The binder covers a mixed surface on a HicB-like antitoxin from Thermaceae. At one end lie acidic loops, in the middle an exposed stretch of β-strand, and at the other end a largely hydrophobic helix.

Target sequence: MKRRYWVRVYEDPEEPGVWLAEVPAVPGVHSDGDTREEAIGNVLEALEGMLDALKRQGLPIPEPDGEWVEVEVNAA

Starting binder: LRRFSKRRLWLLEVAREPDPVQMIPAYAHILGILKKRAERYAGDPAVRELLRHIDRVMRSVDRLDERGTPEDAATVERDLRELLEVMAR

This is the structural model for those sequences.
Amino acid sequence: MKRRYWVRVYEDPEEPGVWLAEVPAVPGVHSDGDTREEAIGNVLEALEGMLDALKRQGLPIPEPDGEWVEVEVNAA
Amino acid sequence: LRRFSKRRLWLLEVAREPDPVQMIPAYAHILGILKKRAERYAGDPAVRELLRHIDRVMRSVDRLDERGTPEDAATVERDLRELLEVMAR
């Protein structure tokens, strides 16, 4: 069965060239990489490990985030 | 040690979760990537001290994973607090 989770991926402001990734719906799922694609692949591995551990412990699998929408605001 | 500040924030987030046994996979992953990043700078004495603290937490997390006792959880909390203090220097 496939589940869909959103991944937030961005370049580390403290270390240019290092990419950070996280899965906001699942607490504790973070990773990094030397490319955007590496960070995404690594965070997928971290996510799979966490979901497997939750299953083994009989704990609830966090719901995937719903819909992400882009909004525009006036910011100074 | 500012270059590791995001990994420090990740560890703080994980530490807020009430069940450390549930969070073992997060600790193991984050400490592993932190160790790999820190090893790149092992010529710096401050980073060598950081690496010693990373290893200590990794060992206490391994014991918690193996035994699951409240004492092992308390050891993880203590070792993690010390690591987080080093990372803030």

The binder's first helix lies across the target's Leu20 and His30, while its second runs from the target's Met50 past Ser31 to Asp32 and Asp34. All structures and binding effects here are computed, not measured at the bench. Every swap is in the binder, and each candidate is compared with the running best, initially the starting design.

## Candidate 1

In Arg2→Asn + Trp10→Asn, the arginine rests against the target's Glu14, and the tryptophan covers its Leu20, His30 and Ser31, hydrogen-bonding to His30. Computed binding goes down sharply. Asn10 keeps the hydrogen bond but loses Leu20 and Ser31, while Asn2 only grazes Glu14. The missing ring surface is a likely cause, though the swaps are not separated.

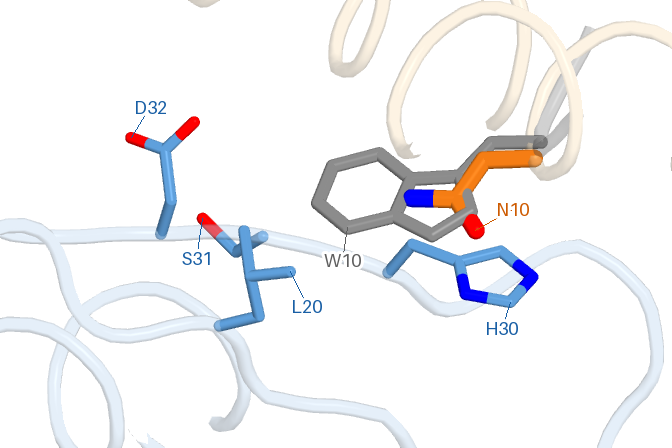
Trp10→Asn beside target Leu20, His30 and Ser31, with the old side chain gray, the new one orange and the target's residues blue. Only one of the repeated predictions is pictured each time, with dashes for its possible hydrogen bonds; the discussion ignores those that don't recur across predictions.

## Candidate 2

Pro25→Leu + Arg40→Val changes a proline lying against target Met50 and Ala53, and an arginine paired with target Asp34. Predicted binding is weaker. Leu25 keeps the proline's partners, but Val40 has no lasting contact, and the binder's Met23 slips off target Met50. Both the lost salt bridge and the shifted packing may contribute.

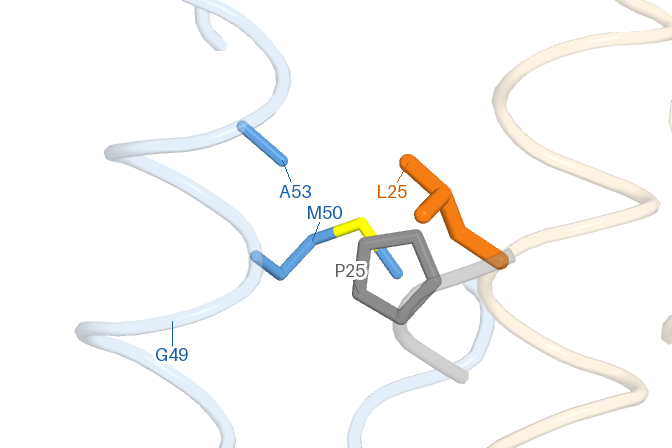
Pro25→Leu near target Gly49, Met50 and Ala53.

## Candidate 3

Next comes Ala26→Asn + Ile30→His. The alanine sits against target Gly28, and the isoleucine just brushes target Gly28 and His30. By the model, this candidate is much less likely to bind. Both new side chains hydrogen-bond to target backbone, Asn26 at Ala46 and Met50 and the histidine at the target's His30. But the pose shifts, and the binder's Gln22, Pro25 and Ile33 each lose packing. Larger polar groups probably fit this close approach poorly.

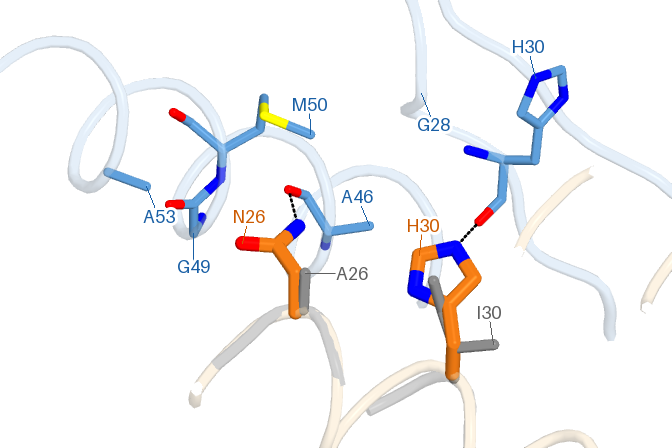
Ala26→Asn + Ile30→His near target Gly28, His30, Ala46 and Met50, with the old binder laid onto the new pose.

## Candidate 4

Arg2→Lys + Arg7→Phe + Glu17→Met alters a contact with target Glu14, salt bridges to target Asp12 and Asp32, and a contact with target Pro27, respectively. The result is a large fall in computed binding. Met17 still meets Pro27, but Lys2 disengages and Phe7 hardly reaches Asp32. An uncharged ring cannot replace arginine between carboxylates, which is plausibly the main cost.

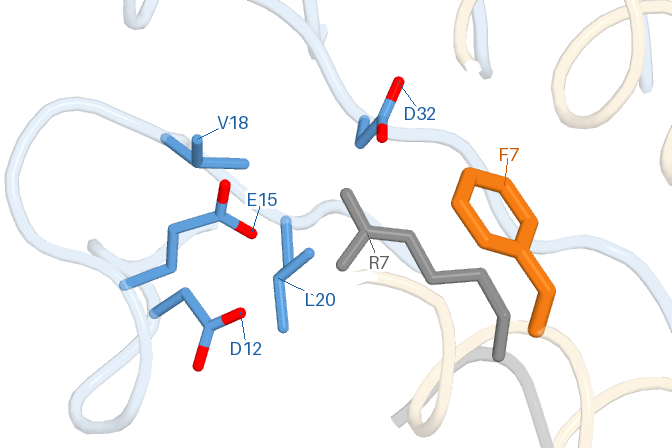
Arg7→Phe beside target Asp12 and Asp32.

## Candidate 5

Glu13→Gln + Gln22→Arg replaces a glutamate that leans on and hydrogen-bonds to target His30, and a glutamine lying against target Leu54 and Leu59. Computed binding goes down. Gln13 keeps the hydrogen bond without the packing, Arg22 retains the leucines, and the binder's Met23 loses target Met50. These modest changes do not show which swap is responsible.

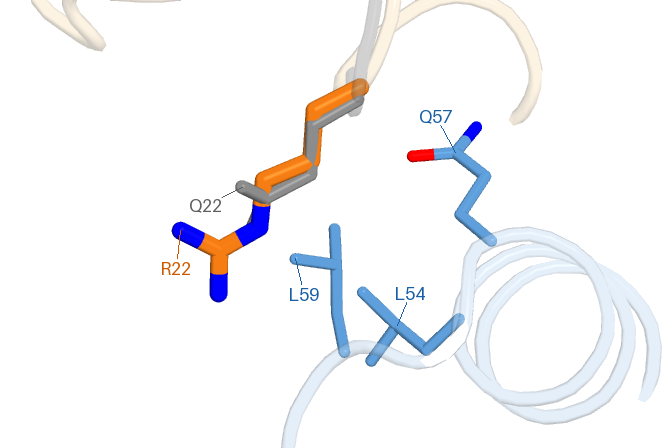
Gln22→Arg near target Leu54, Gln57 and Leu59.

## Candidate 6

With Arg7→Leu + Met23→Val, the residues replaced are the partner of target Asp12 and Asp32 and the methionine touching target Met50. Predicted binding is far weaker. The model cannot place the binder reliably, so there are no new contacts to interpret. Losing a charge at one end and hydrophobic reach at the other could loosen both helices.

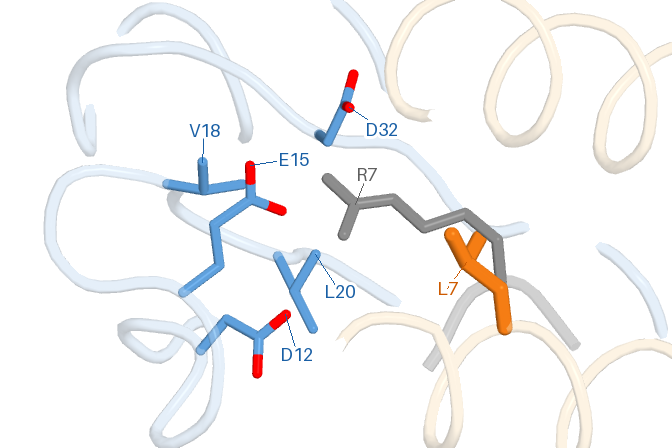
Arg7→Leu near target Asp12, Leu20 and Asp32.

## Candidate 7

Arg7→Gly + Trp10→Tyr + Pro25→Val involves the same salt bridges, the ring over target Leu20, His30 and Ser31, and the proline against target Met50 and Ala53. The candidate is much less likely to bind, by the model, and its position on the target is uncertain. Glycine removes the charge and tends to destabilize helices, but the other swaps may share the blame.

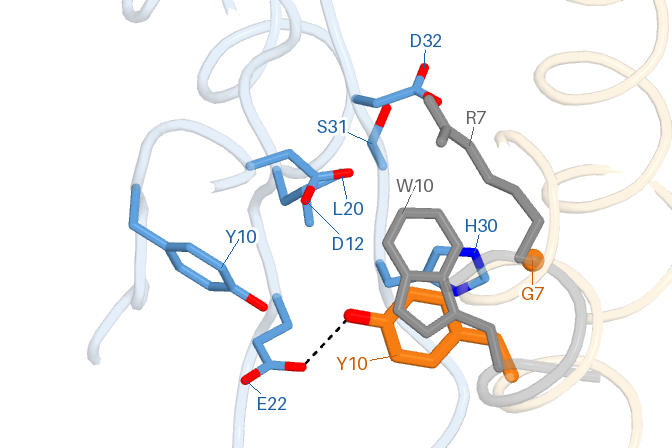
Trp10→Tyr and Arg7→Gly near target Asp12, Leu20, His30 and Asp32.

## Candidate 8

In Arg3→Ala + Ser5→Pro + Met23→Tyr, the first two residues only skim the target's acidic loop around Glu14, while the methionine meets target Met50. Computed binding drops steeply. Tyr23 still touches Met50 and the others remain peripheral, so the contacts do not explain the loss. Proline might disturb the start of the first helix, or tyrosine might be too bulky.

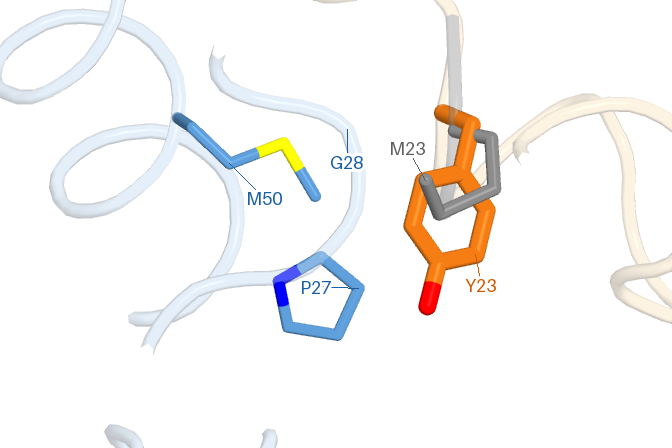
Met23→Tyr near target Pro27, Gly28 and Met50.

## Candidate 9

Gln22→Lys + Arg37→Lys changes the glutamine against target Leu54 and Leu59, and an arginine that touches target Val18 and pairs with Asp32 and Asp34. Predicted binding is stronger, and this becomes the running best. Lys22 keeps the leucines, while Lys37 pairs with target Glu15 instead. Lysine's methylene chain may suit the leucine patch, leaving its charge in solvent, although neither swap is tested alone.

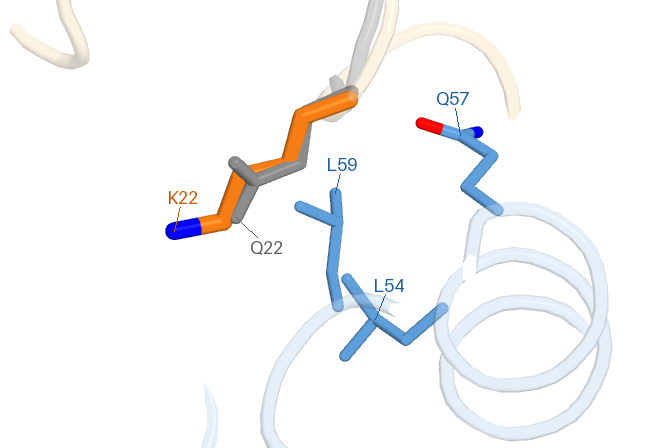
Gln22→Lys near target Leu54, Gln57 and Leu59.

## Candidate 10

Lys6→Tyr + Val21→His replaces a lysine now lying against target Asp12 and Leu20, and a valine at the fringe of target Gln57. Computed binding goes down by a wide margin. Tyr6 meets target Tyr10, Pro13 and Leu20, His21 stays marginal, and the binder's Lys22 loses target Leu54. Added aromatic contact apparently does not offset that loss or the charge removed beside the acidic loop.

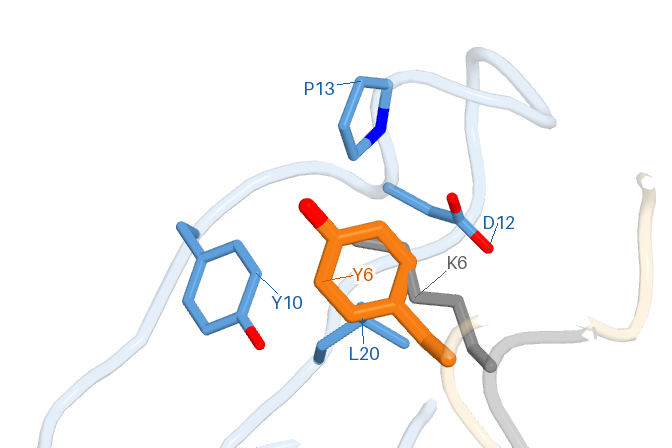
Lys6→Tyr among target Tyr10, Asp12, Pro13 and Leu20.

## Candidate 11

Lys6→Arg + Glu13→Ala takes that same lysine, along with the glutamate hydrogen-bonded to target His30. The model makes binding much less likely. Arg6 keeps target Leu20 but not Asp12, and Ala13 is out of reach of the target. With the positive charge preserved, the lost His30 bond is a reasonable suspect, though arginine's shape may also matter.

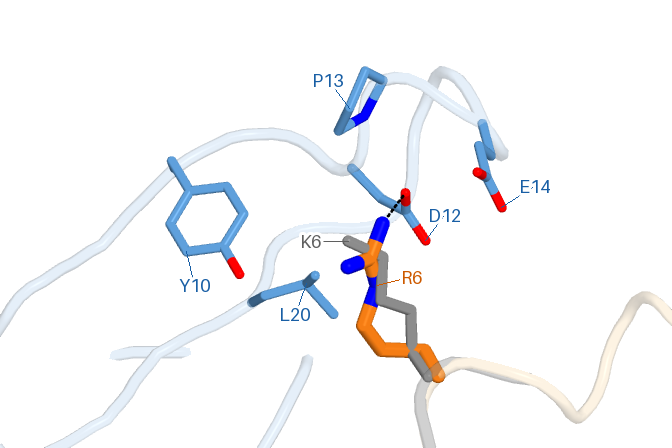
Lys6→Arg near target Asp12, Pro13 and Leu20.

## Candidate 12

Lys6→Glu + Arg7→Glu reverses the charges of the lysine beside target Asp12 and Leu20 and the arginine currently paired with target Asp32. Predicted binding is much weaker, and no dependable binding mode emerges. Repulsion from the target's carboxylates is the natural explanation.

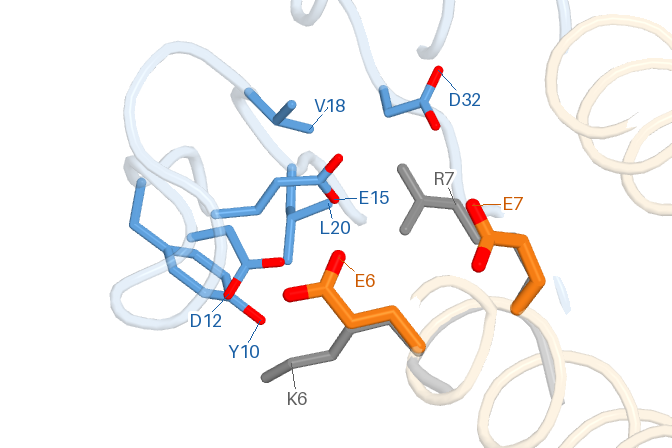
Lys6→Glu + Arg7→Glu near target Asp12, Glu15 and Asp32, with the variant laid onto the earlier design's pose.

## Candidate 13

Lys6→Tyr + Val21→His + Pro70→Glu repeats candidate 10's swaps, near target Asp12, Leu20 and Gln57, and adds one in the fourth helix with no stable target contact. Again, computed binding falls a long way. Tyr6 finds the same partners as before, while the binder's Lys22 and Met23 lose target Leu54 and Met50. Glu70 makes no contact and does not rescue the pair.

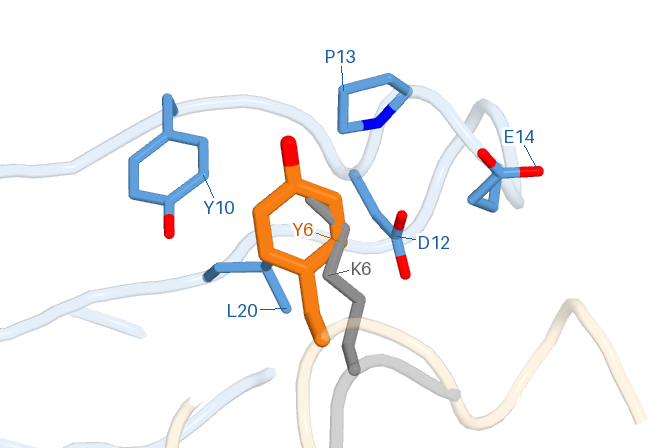
Lys6→Tyr beside target Tyr10, Pro13 and Leu20.

## Candidate 14

In Arg2→Lys + Glu17→Trp + Arg40→Ile, Arg2 currently has no settled partner, Glu17 touches target Pro27, and Arg40 pairs with target Asp34. Predicted binding weakens greatly. None of the new side chains holds a contact, and the binder's Lys22 loses target Leu54. As with valine earlier, a hydrophobic residue at 40 forfeits the salt bridge, probably part of the cost.

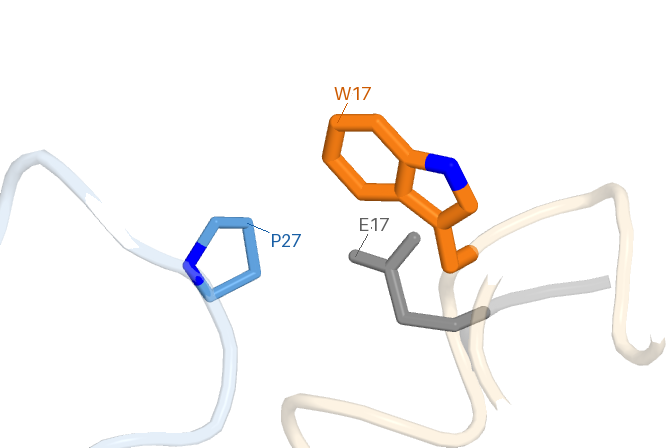
Glu17→Trp near target Pro27.

## Candidate 15

Lys6→Tyr + His29→Leu alters the lysine by target Asp12 and Leu20, and a histidine that hydrogen-bonds to target Ser31 and touches Ala46. By the model, binding is far less likely, with no trustworthy placement. The earlier Tyr6 candidates still docked, which suggests that leucine's inability to hydrogen-bond adds to the damage.

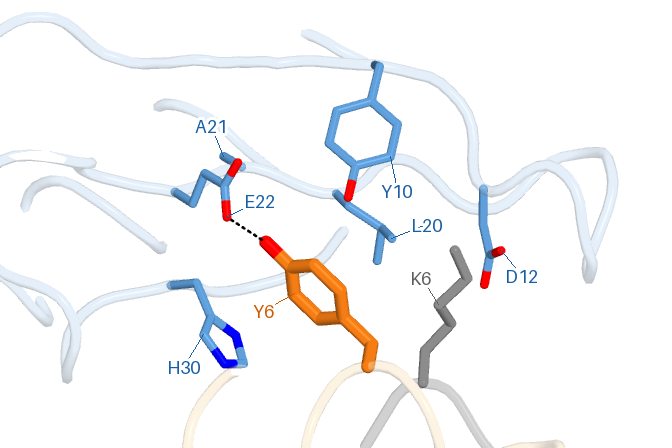
Lys6→Tyr near target Tyr10, Asp12 and Leu20.

## Candidate 16

Ile33→Val + Lys37→Arg + Pro70→Glu changes an isoleucine against target Ser31, the lysine paired with target Glu15, and the proline outside the interface. Computed binding goes up, making this the running best. Val33 meets target Asp32, and the restored Arg37 regains Val18, Asp32 and Asp34. The binder's Arg7 and Tyr41 also recover target Asp12 and Glu15, respectively, while Glu70 touches nothing on the target. The smaller valine may help the arginine settle, but the credit belongs to the combination.

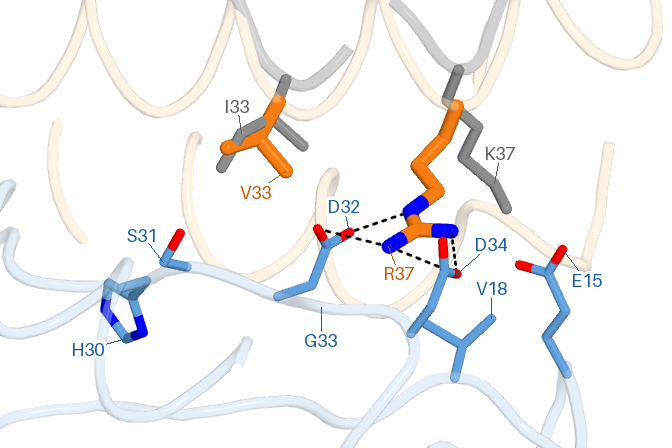
Lys37→Arg and Ile33→Val near target Val18, Ser31, Asp32 and Asp34.

## Candidate 17

Arg2→Gln + Glu13→Asp + His29→Phe replaces residues that respectively touch target Glu14, hydrogen-bond to target His30, and hydrogen-bond to target Ser31. Predicted binding is far weaker. Gln2 scarcely meets Glu14, and the shorter Asp13 loses His30. Phe29 lies against target Ser31, Glu45 and Ala46 but cannot form histidine's hydrogen bond. Losing these polar links to the strand is the likely reason.

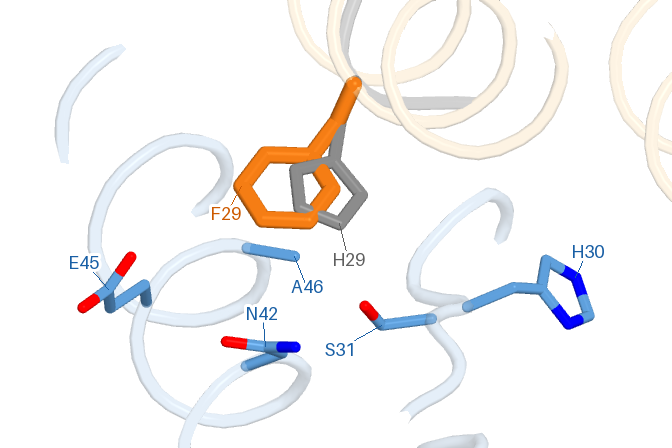
His29→Phe near target Ser31, Glu45 and Ala46.

## What the predictions favor

The best design overall is candidate 16, which differs from the start by Gln22→Lys + Ile33→Val + Pro70→Glu. Its predicted binding is much stronger than the starting design's, and its interface is modelled with confidence.

Final binder: LRRFSKRRLWLLEVAREPDPVKMIPAYAHILGVLKKRAERYAGDPAVRELLRHIDRVMRSVDRLDERGTEEDAATVERDLRELLEVMAR

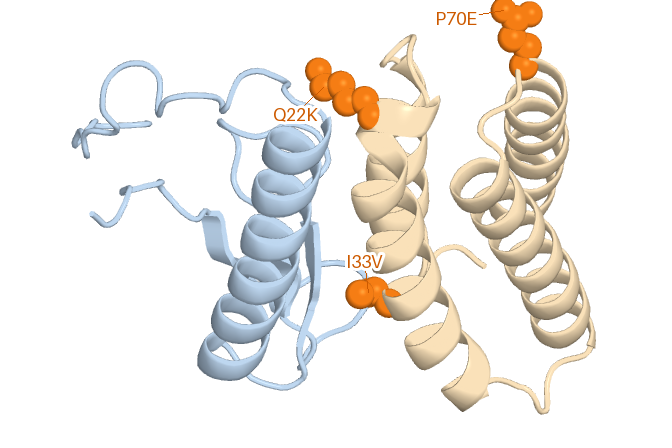
The final complex, with the target pale blue, the binder pale orange and side chains that differ from the start as orange spheres.

Because every candidate combines swaps, preferences at single positions are inferences. Facing the target's acidic end, the predictions favor positive charge: binder Arg7 for Asp12 and Asp32, Arg37 for Asp32 and Asp34, and Arg40 for Asp34. Lys6 is best kept, and Val33 fits beside this network.

Along the target's strand, they favor a broad ring and well-placed hydrogen bonds, with binder Trp10 over Leu20 and His30, Glu13 reaching His30, and His29 bonding to Ser31. At the hydrophobic end, they favor binder Lys22 along Leu54 and Leu59, Met23 and Pro25 against Met50, and a small Ala26 against Gly28.

The changes to avoid are acidic residues at binder positions 6 and 7, uncharged ones at 7 or 40, shorter side chains at 10 or 13, and purely hydrophobic ones at 29. Extra bulk at 6 or 26 also accompanies weaker predicted binding, even when it brings new contacts.